User: The site on the target, FhaB, features an isoleucine set among prolines in a surface loop. How does a nanobody approach it? These are the sequences.

Target, an FHA domain-containing protein: MDTSRGQIIVQLQGATVQTVDLTADSLTIGRVPDNGLVLPIPPVSRHHAELRLTAQGPVITDLGSTNGTYVGGVRLVAHQEFPLIPGIPVQIGPFVLTYSPT

Starting nanobody: QVKLQESGGGLVQPGGSLRLSCASSVPIFRAYITGWYRQAPGKQRELVAGIFSNGMTFYADSVKGRFTISRDDAKNTVFLQMNSLTTEDTAVYYCNALGDEGGEDRDYWGQGTQVTVSS

The two are predicted to dock like this:
Amino acid sequence: MDTSRGQIIVQLQGATVQTVDLTADSLTIGRVPDNGLVLPIPPVSRHHAELRLTAQGPVITDLGSTNGTYVGGVRLVAHQEFPLIPGIPVQIGPFVLTYSPT
Amino acid sequence: QVKLQESGGGLVQPGGSLRLSCASSVPIFRAYITGWYRQAPGKQRELVAGIFSNGMTFYADSVKGRFTISRDDAKNTVFLQMNSLTTEDTAVYYCNALGDEGGEDRDYWGQGTQVTVSS
């Protein structure tokens, strides 16, 4: 039985366009449909980033994306895990993603 | 330059319907996202509905099941069908397109069309 461990709230221009429950240990993010969170526009790479739920909380990893993944305005180094803090925005293309624990 | 023009607003009784149109001066399908926002007096502009270039749609919770966004690429037009209107839907409705211009992402806004739901 999967139990939600929080949500990712996806916003565009300050408005919520999706909310994704975190029920698996990982969530891929990208333009193509095989991602767990699909952001289907050209500025987003096909397989852009991955969010993993660890014992210490969620982490996000940029998967070598063309336009980058930004946390709090700072571009992530590709393939390095970065911890997510609730309320600290993650930017992928024009989308702002926020982690909201239960 | 992209220019967006909304039409179809007006006065309607509760329970009624309106269909908004947004015409674009350039091919609208080149936009990554097109959609509708609304702003009531004294409130912040909020999302109503959007449609991605691949046809996937999204809606604010407050309008799901009542409003439908659609697109006619041959006419460079995006539509918002609004059914079962209530006074809470009274607002200025704005068309928005987010896309690429000259290698950078640009968003464009129309001037707005007033929708008033009143007895």
């Amino acid at each position: 039985m999967d139990t939600s461990r929080g949500q990712i709230i996806v916003q565009l221009q300050g408005a919520t366009v999706q909310t994704v429950d975190l029920t698996a240990d990982s969530l891929t993010i990208g333009r193509v449909p095989d991602n767990g969170l699909v952001l289907p526009i050209p500025p987003v790479s096909r397989h852009h980033a991955e969010l993993r739920l660890t014992a210490q909380g969620p982490v996000i990893t940029d998967l070598g994306s063309t336009n980058g993944t930004y946390v709090g305005g700072v571009r992530l180094v590709a393939h390095q895990e970065f911890p997510l803090i609730p309320g600290i925005p993650v930017q992928i293309g024009p989308f702002v993603l926020t982690y909201s624990p239960t | 330059q992209v220019k967006l023009q909304e039409s179809g607003g007006g006065l309607v009784q509760p329970g009624g319907s309106l269909r908004l149109s947004c015409a674009s001066s350039v091919p609208i399908f080149r936009a990554y996202i097109t959609g509708w926002y609304r702003q009531a007096p004294g409130k912040q502009r909020e999302l109503v509905a959007g449609i991605f270039s691949n046809g996937m749609t999204f809606y604010a919770d407050s309008v799901k099941g009542r409003f439908t966004i659609s697109r006619d690429d041959a006419k460079n037009t995006v539509f918002l069908q609004m059914n079962s209107l209530t006074t809470e839907d009274t607002a200025v409705y704005y068309c928005n397109a987010l896309g690429d211009e000259g290698g950078e992402d640009r968003d464009y806004w129309g001037q707005g069309t007033q929708v008033t739901v009143s007895s």

Reply: That loop is the target's P40, I41, P42 and P43. The binder meets it with Y32 and I33 from CDR1 and F52, N54 and M56 from CDR2. Nearby, the binder's L47 and F58 lie against a target strand carrying A15 and V17, and L98 of CDR3 meets the target's P94. Numbering runs sequentially along each chain, without an antibody scheme. All structures and outcomes here are computed, with each effect coming from a comparison of modelled interfaces and none from measurement.

User: Call the best design at any point the parent sequence. Following D107->I, how does the binder compare with it?

Reply: It is predicted to bind worse. D107, in CDR3, grazes the target's Q13, and with isoleucine the complex has no reliable placement. A carboxylate can accept a hydrogen bond from glutamine and a hydrocarbon cannot, which may explain the loss. The parent sequence stays.

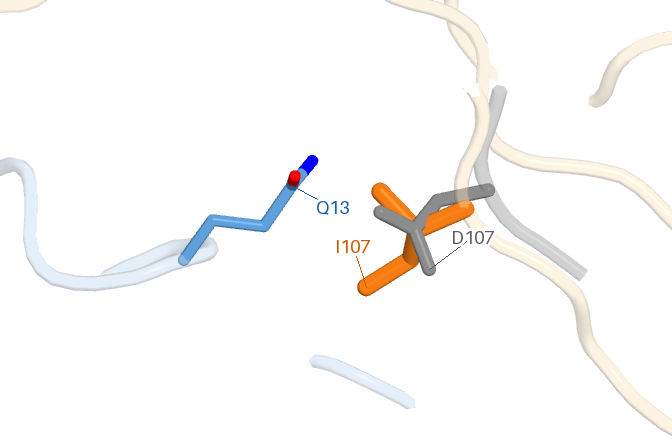
D107->I near the target's Q13, with the old side chain gray, the new one orange and target residues blue. Only one of the repeated predictions is pictured each time, with dashes for its possible hydrogen bonds; only those that persist from model to model count as bonds in the text.

User: Does F52->Y give better affinity than the parent sequence has?

Reply: Yes, predicted affinity is better, and this becomes the parent sequence. Either ring rests against the target's P40, I41 and F95, a nonpolar patch well suited to an aromatic face. Tyrosine adds only a hydroxyl, and no hydrogen bond to the target appears, so the contacts leave the gain unexplained.

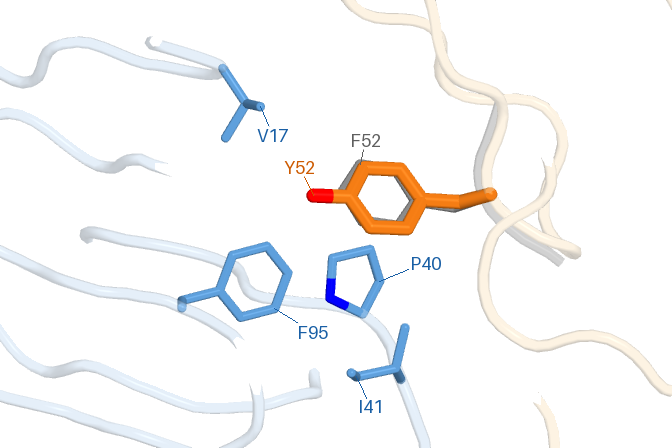
F52->Y with the target's V17, P40, I41 and F95.

User: Assess whether Y52->F/N54->T damages binding.

Reply: It does; predicted binding suffers badly, and both swaps are dropped. In the parent sequence, Y52 covers the target's P40, I41 and F95, while N54 also leans on P40. The variant cannot be placed with confidence. Undoing the tyrosine probably contributes, but threonine's share is unknown.

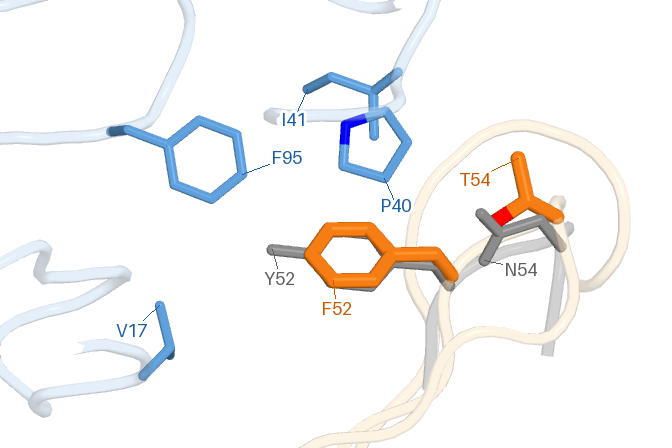
Y52->F/N54->T with the target's V17, P40, I41 and F95.

User: Is binding worse or better with I33->L?

Reply: Worse, by prediction, so I33 stays. In the parent sequence it reaches the target's L12, I41 and F95, whereas leucine keeps only L12. The two side chains are equally large and similarly hydrophobic, which points to shape: leucine branches farther from the backbone and may fit this spot less well.

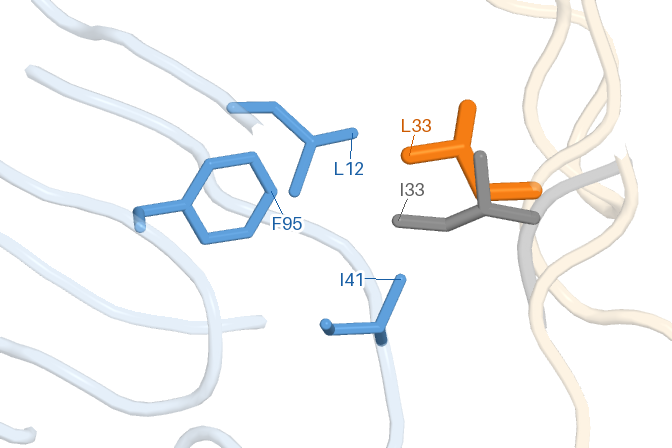
I33->L with the target's L12, I41 and F95.

User: Does the Y52->V variant lose affinity?

Reply: Yes, much of the predicted affinity is lost, and the swap is discarded. Tyrosine spans the target's P40, I41 and F95, but the valine variant finds no dependable binding position. Valine is nonpolar too, yet probably too short to stand in for a broad ring.

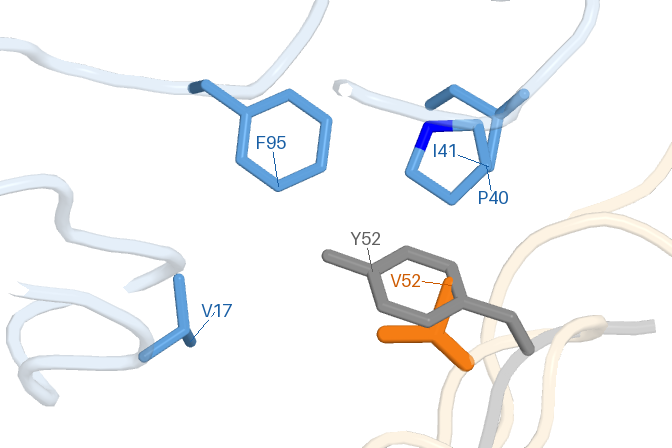
Y52->V with the target's V17, P40, I41 and F95.

User: How does Y32->W/I33->V compare with the parent sequence?

Reply: It is predicted to bind better, and both swaps carry forward. W32 lies against the target's I41, P42 and P43, as tyrosine does, and its larger ring plausibly covers the prolines more fully. V33 gives up isoleucine's contacts with I41 and F95 and only brushes L12. Tryptophan is a tempting explanation, but neither swap is tested alone.

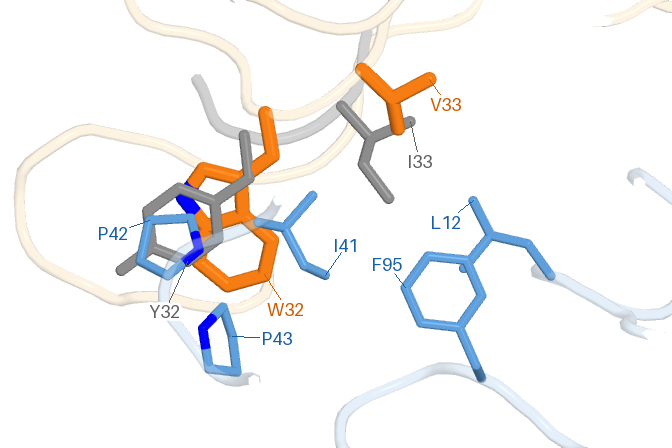
Y32->W/I33->V with the target's L12, I41, P42, P43 and F95.

User: On this parent sequence, does Y52->F improve affinity?

Reply: No, predicted affinity is far poorer, so Y52 remains. Phenylalanine still meets the target's P40, I41 and F95, and the contacts do not account for the drop. Even so, tyrosine now outranks phenylalanine in two backgrounds, which suggests that its hydroxyl matters.

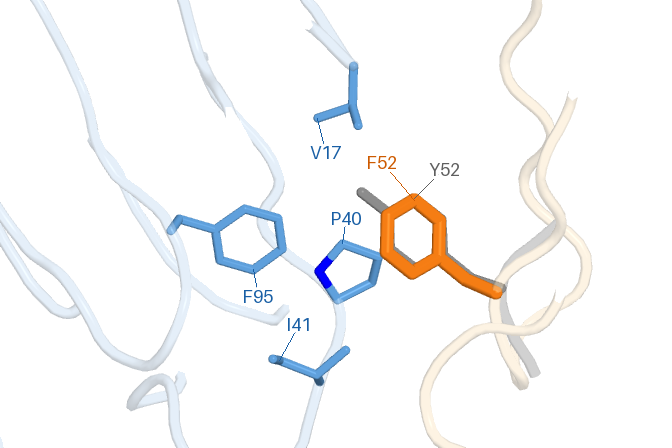
Y52->F with the target's V17, P40, I41 and F95.

User: Would W32->I/N54->F damage binding?

Reply: It would; modelled binding suffers heavily, and the parent sequence stands. W32 covers the target's I41, P42 and P43, and N54 sits against P40, while the variant's placement is uncertain. Isoleucine lacks the flat face that suits proline rings, and phenylalanine may be too bulky at 54. Either could be responsible.

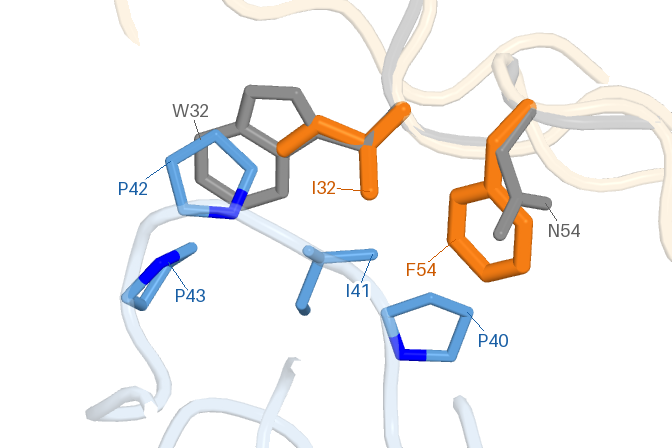
W32->I/N54->F laid onto the earlier design's pose, with the target's P40, I41, P42 and P43.

User: Is binding worse or better with V33->T/L98->T?

Reply: Far worse in the prediction, and neither is kept. In this parent sequence, V33 lightly touches the target's L12, and L98 rests against L12 and Q13. No trustworthy complex emerges for the variant. Both swaps bring a hydroxyl toward a hydrophobic leucine, and the one at 98 also shortens the side chain, so both are plausible costs.

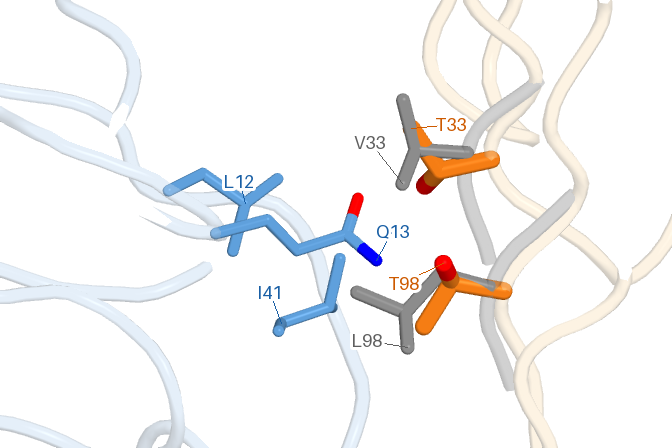
V33->T/L98->T laid onto the earlier design's pose, with the target's L12, Q13 and I41.

User: Does W32->I/D105->S lose affinity?

Reply: Yes, the predicted loss is large, and the pair is set aside. W32 has its place on the target's I41, P42 and P43, whereas D105 in CDR3 only skims P94. The variant has no settled position. This is another steep drop involving W32->I, making the missing ring the likelier cause, though serine is not cleared.

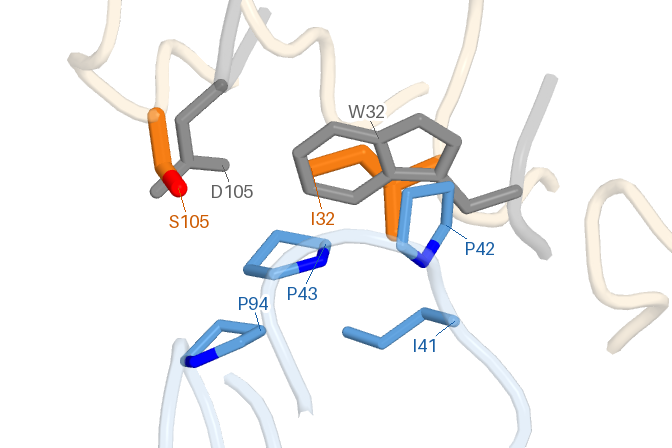
W32->I/D105->S with the target's I41, P42, P43 and P94.

User: Following F58->E/L98->I, how does the binder compare?

Reply: It is expected to bind far worse than the parent sequence, which is retained. F58 lies against the target's V17, and L98 against L12 and Q13, but the variant's docking is unresolved. Glutamate would put a charge beside a nonpolar valine, and isoleucine changes the shape at 98. Their effects cannot be separated.

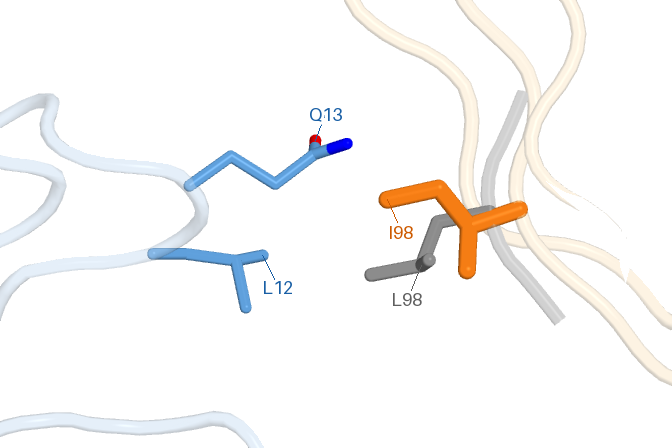
L98->I laid onto the earlier design's pose, with the target's L12 and Q13.

User: Does F58->Y/L98->P give better affinity?

Reply: No, computed affinity is much poorer, so both are dropped. The same contacts with the target's V17, L12 and Q13 are at stake, and again no reliable complex results. Tyrosine preserves the ring at 58. Proline is the more drastic swap, since it shortens the side chain and constrains the backbone at the base of CDR3, but the pair does not isolate it.

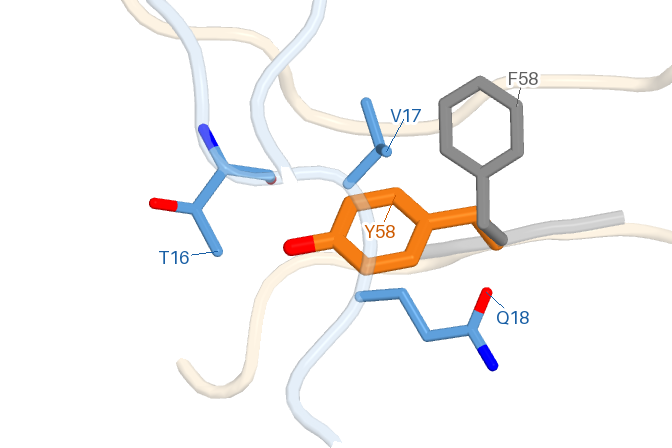
F58->Y laid onto the earlier design's pose, with the target's T16, V17 and Q18.

User: Assess whether L98->K/D107->E harms binding.

Reply: It does; predicted binding falls sharply, and the parent sequence holds. There, L98 meets the target's L12 and Q13, and D107 forms a hydrogen bond to Q13. The variant cannot be positioned reliably. Lysine would bring a charge near L12, while glutamate keeps aspartate's charge but may be too long for that hydrogen bond.

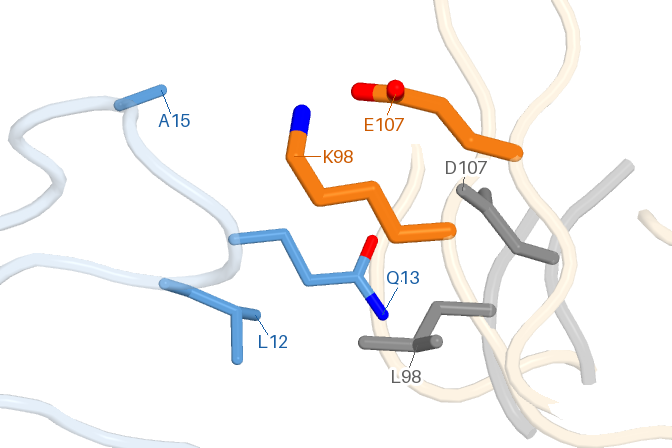
L98->K/D107->E with the target's L12, Q13 and A15.

User: Is binding worse or better with W32->V/D107->Y?

Reply: Much worse, as modelled, and neither swap survives. The pair removes the ring over the target's I41, P42 and P43 along with the carboxylate bonded to Q13, leaving the binder's position in doubt. The result fits the earlier losses at 32 and 107 without showing which matters more.

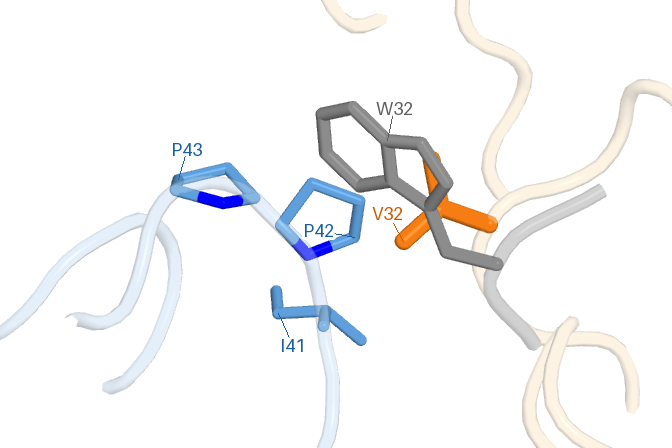
W32->V with the target's I41, P42 and P43.

User: Does L98->G cost affinity?

Reply: Yes, a great deal of predicted affinity is lost, and the swap is rejected. Glycine has no side chain to put against the target's L12 and Q13, and no convincing complex is found. As a lone swap, it shows that position 98 matters in itself, probably through lost packing and perhaps through a looser backbone.

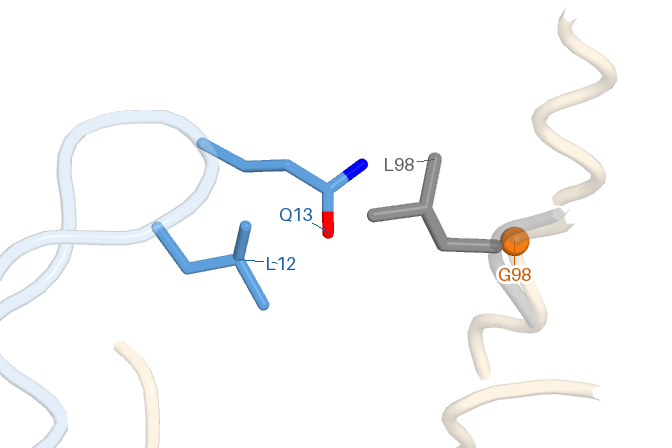
L98->G laid onto the earlier design's pose, with the target's L12 and Q13.

User: With L98->F, how does the binder compare with the parent sequence?

Reply: It is predicted to bind better and becomes the new parent sequence. Phenylalanine keeps leucine's contacts with the target's L12 and Q13 and also reaches P94. Elsewhere, the binder's framework residue L47 gains a contact with the target's A15. The larger nonpolar ring appears to bridge L12 and P94 and may seat the whole binder more snugly.

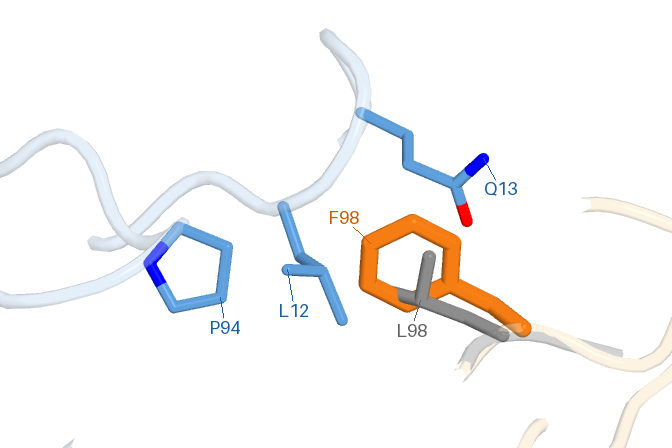
L98->F with the target's L12, Q13 and P94.

User: Does F58->I/F98->Y raise affinity?

Reply: No, predicted affinity is poorer, so both phenylalanines stay. I58 still touches the target's V17, and Y98 still meets L12, Q13 and P94, but the binder's L47 loses its contact with A15. A smaller side chain at 58 or a hydroxyl at 98 could shift the fit; the trial cannot say which.

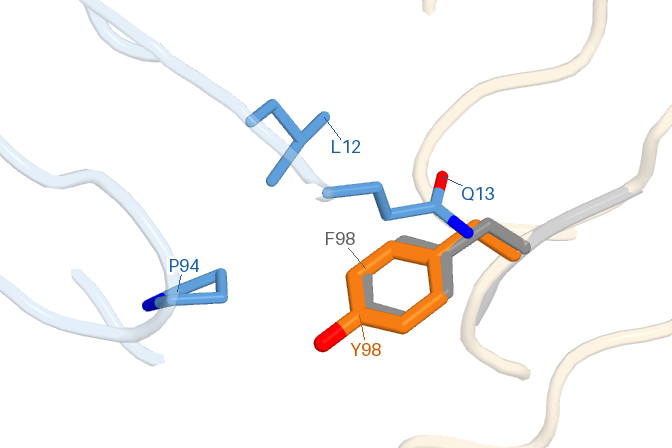
F98->Y with the target's L12, Q13 and P94.

User: Does N54->V/E101->L damage binding?

Reply: It doesn't; predicted binding improves, and both swaps enter the parent sequence. V54 sits against the target's P40, as asparagine does, and a small hydrocarbon is a plausible better match for a proline ring. Position 101 in CDR3 has no lasting target contact with either side chain. Removing its charge could still act indirectly, so the gain belongs to the pair.

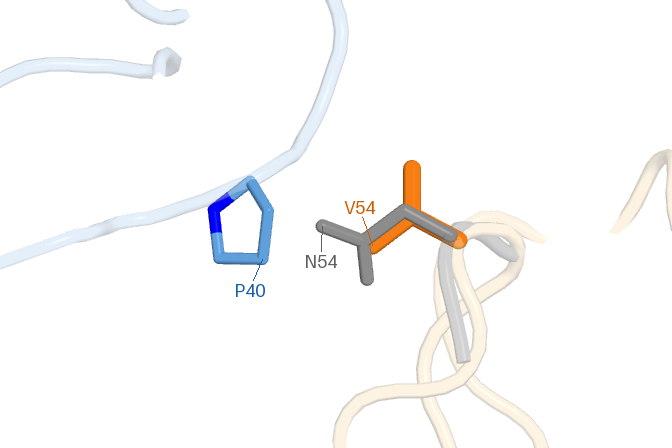
N54->V with the target's P40.

User: Is binding worse or better with F58->Y/D105->M?

Reply: Worse, according to the prediction, and the parent sequence is unchanged. Y58 keeps the contact with the target's V17, and position 105 makes no consistent contact before or after. The binder's N96 gains a hydrogen bond to the target's Q13, while its V33 loses contact with L12. That suggests a shift in seating, from either swap, in which a new hydrogen bond does not ensure a net gain.

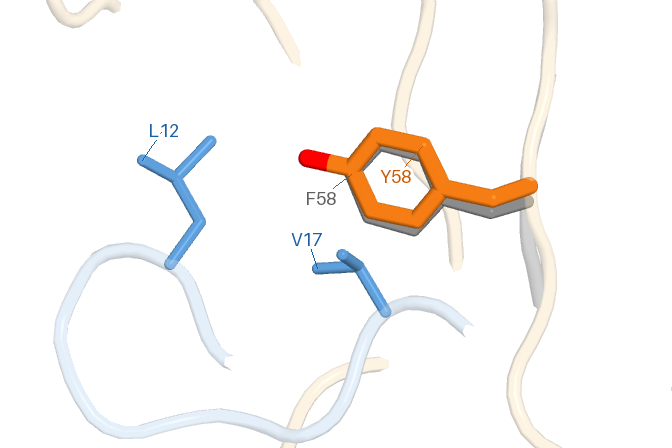
F58->Y with the target's L12 and V17.

User: Which design is best overall?

Reply: The one carrying Y32->W/I33->V/F52->Y/N54->V/L98->F/E101->L. It is predicted to bind far better than the starting nanobody, and its interface is modelled with confidence.

Final sequence: QVKLQESGGGLVQPGGSLRLSCASSVPIFRAWVTGWYRQAPGKQRELVAGIYSVGMTFYADSVKGRFTISRDDAKNTVFLQMNSLTTEDTAVYYCNAFGDLGGEDRDYWGQGTQVTVSS

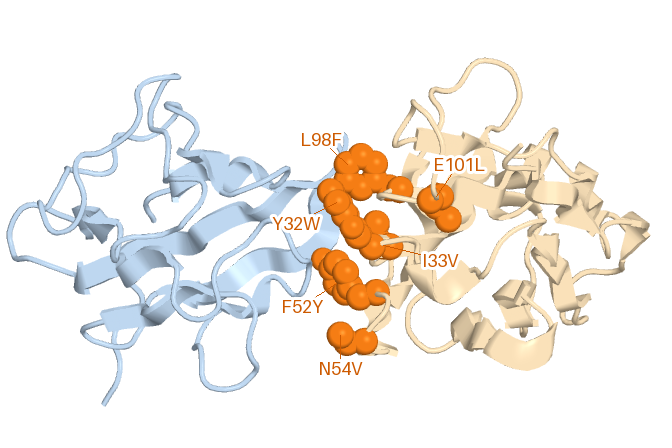
The whole final complex, with the target pale blue, the binder pale orange and the side chains that differ from the start as orange spheres.

User: What does this target want from a binder?

Reply: The predictions favor aromatic rings on its largely nonpolar surface. The binder's W32 covers the target's I41, P42 and P43, Y52 covers P40, I41 and F95, and F98 bridges L12, Q13 and P94. Single swaps give the firmest support to tyrosine at 52, over phenylalanine or valine, and to phenylalanine at 98, over leucine or glycine. The case for W32 rests on paired swaps.

Around those rings, the favored design uses nonpolar side chains: V33 against the target's L12, V54 against P40, M56 against V38 and P40, L47 against A15, and F58 against V17. M56 and L47 are never varied, and L101 comes along without a contact of its own. The polar exception is D107, which hydrogen bonds to the target's Q13 and is best kept as aspartate.

The predictions argue against removing the hydroxyl or ring at 52, stripping the side chain at 98, and placing leucine at 33 or isoleucine at 107. More tentatively, because the evidence comes from pairs, they disfavor smaller aliphatic residues at 32, polar or charged residues or proline at 98, and replacing F58.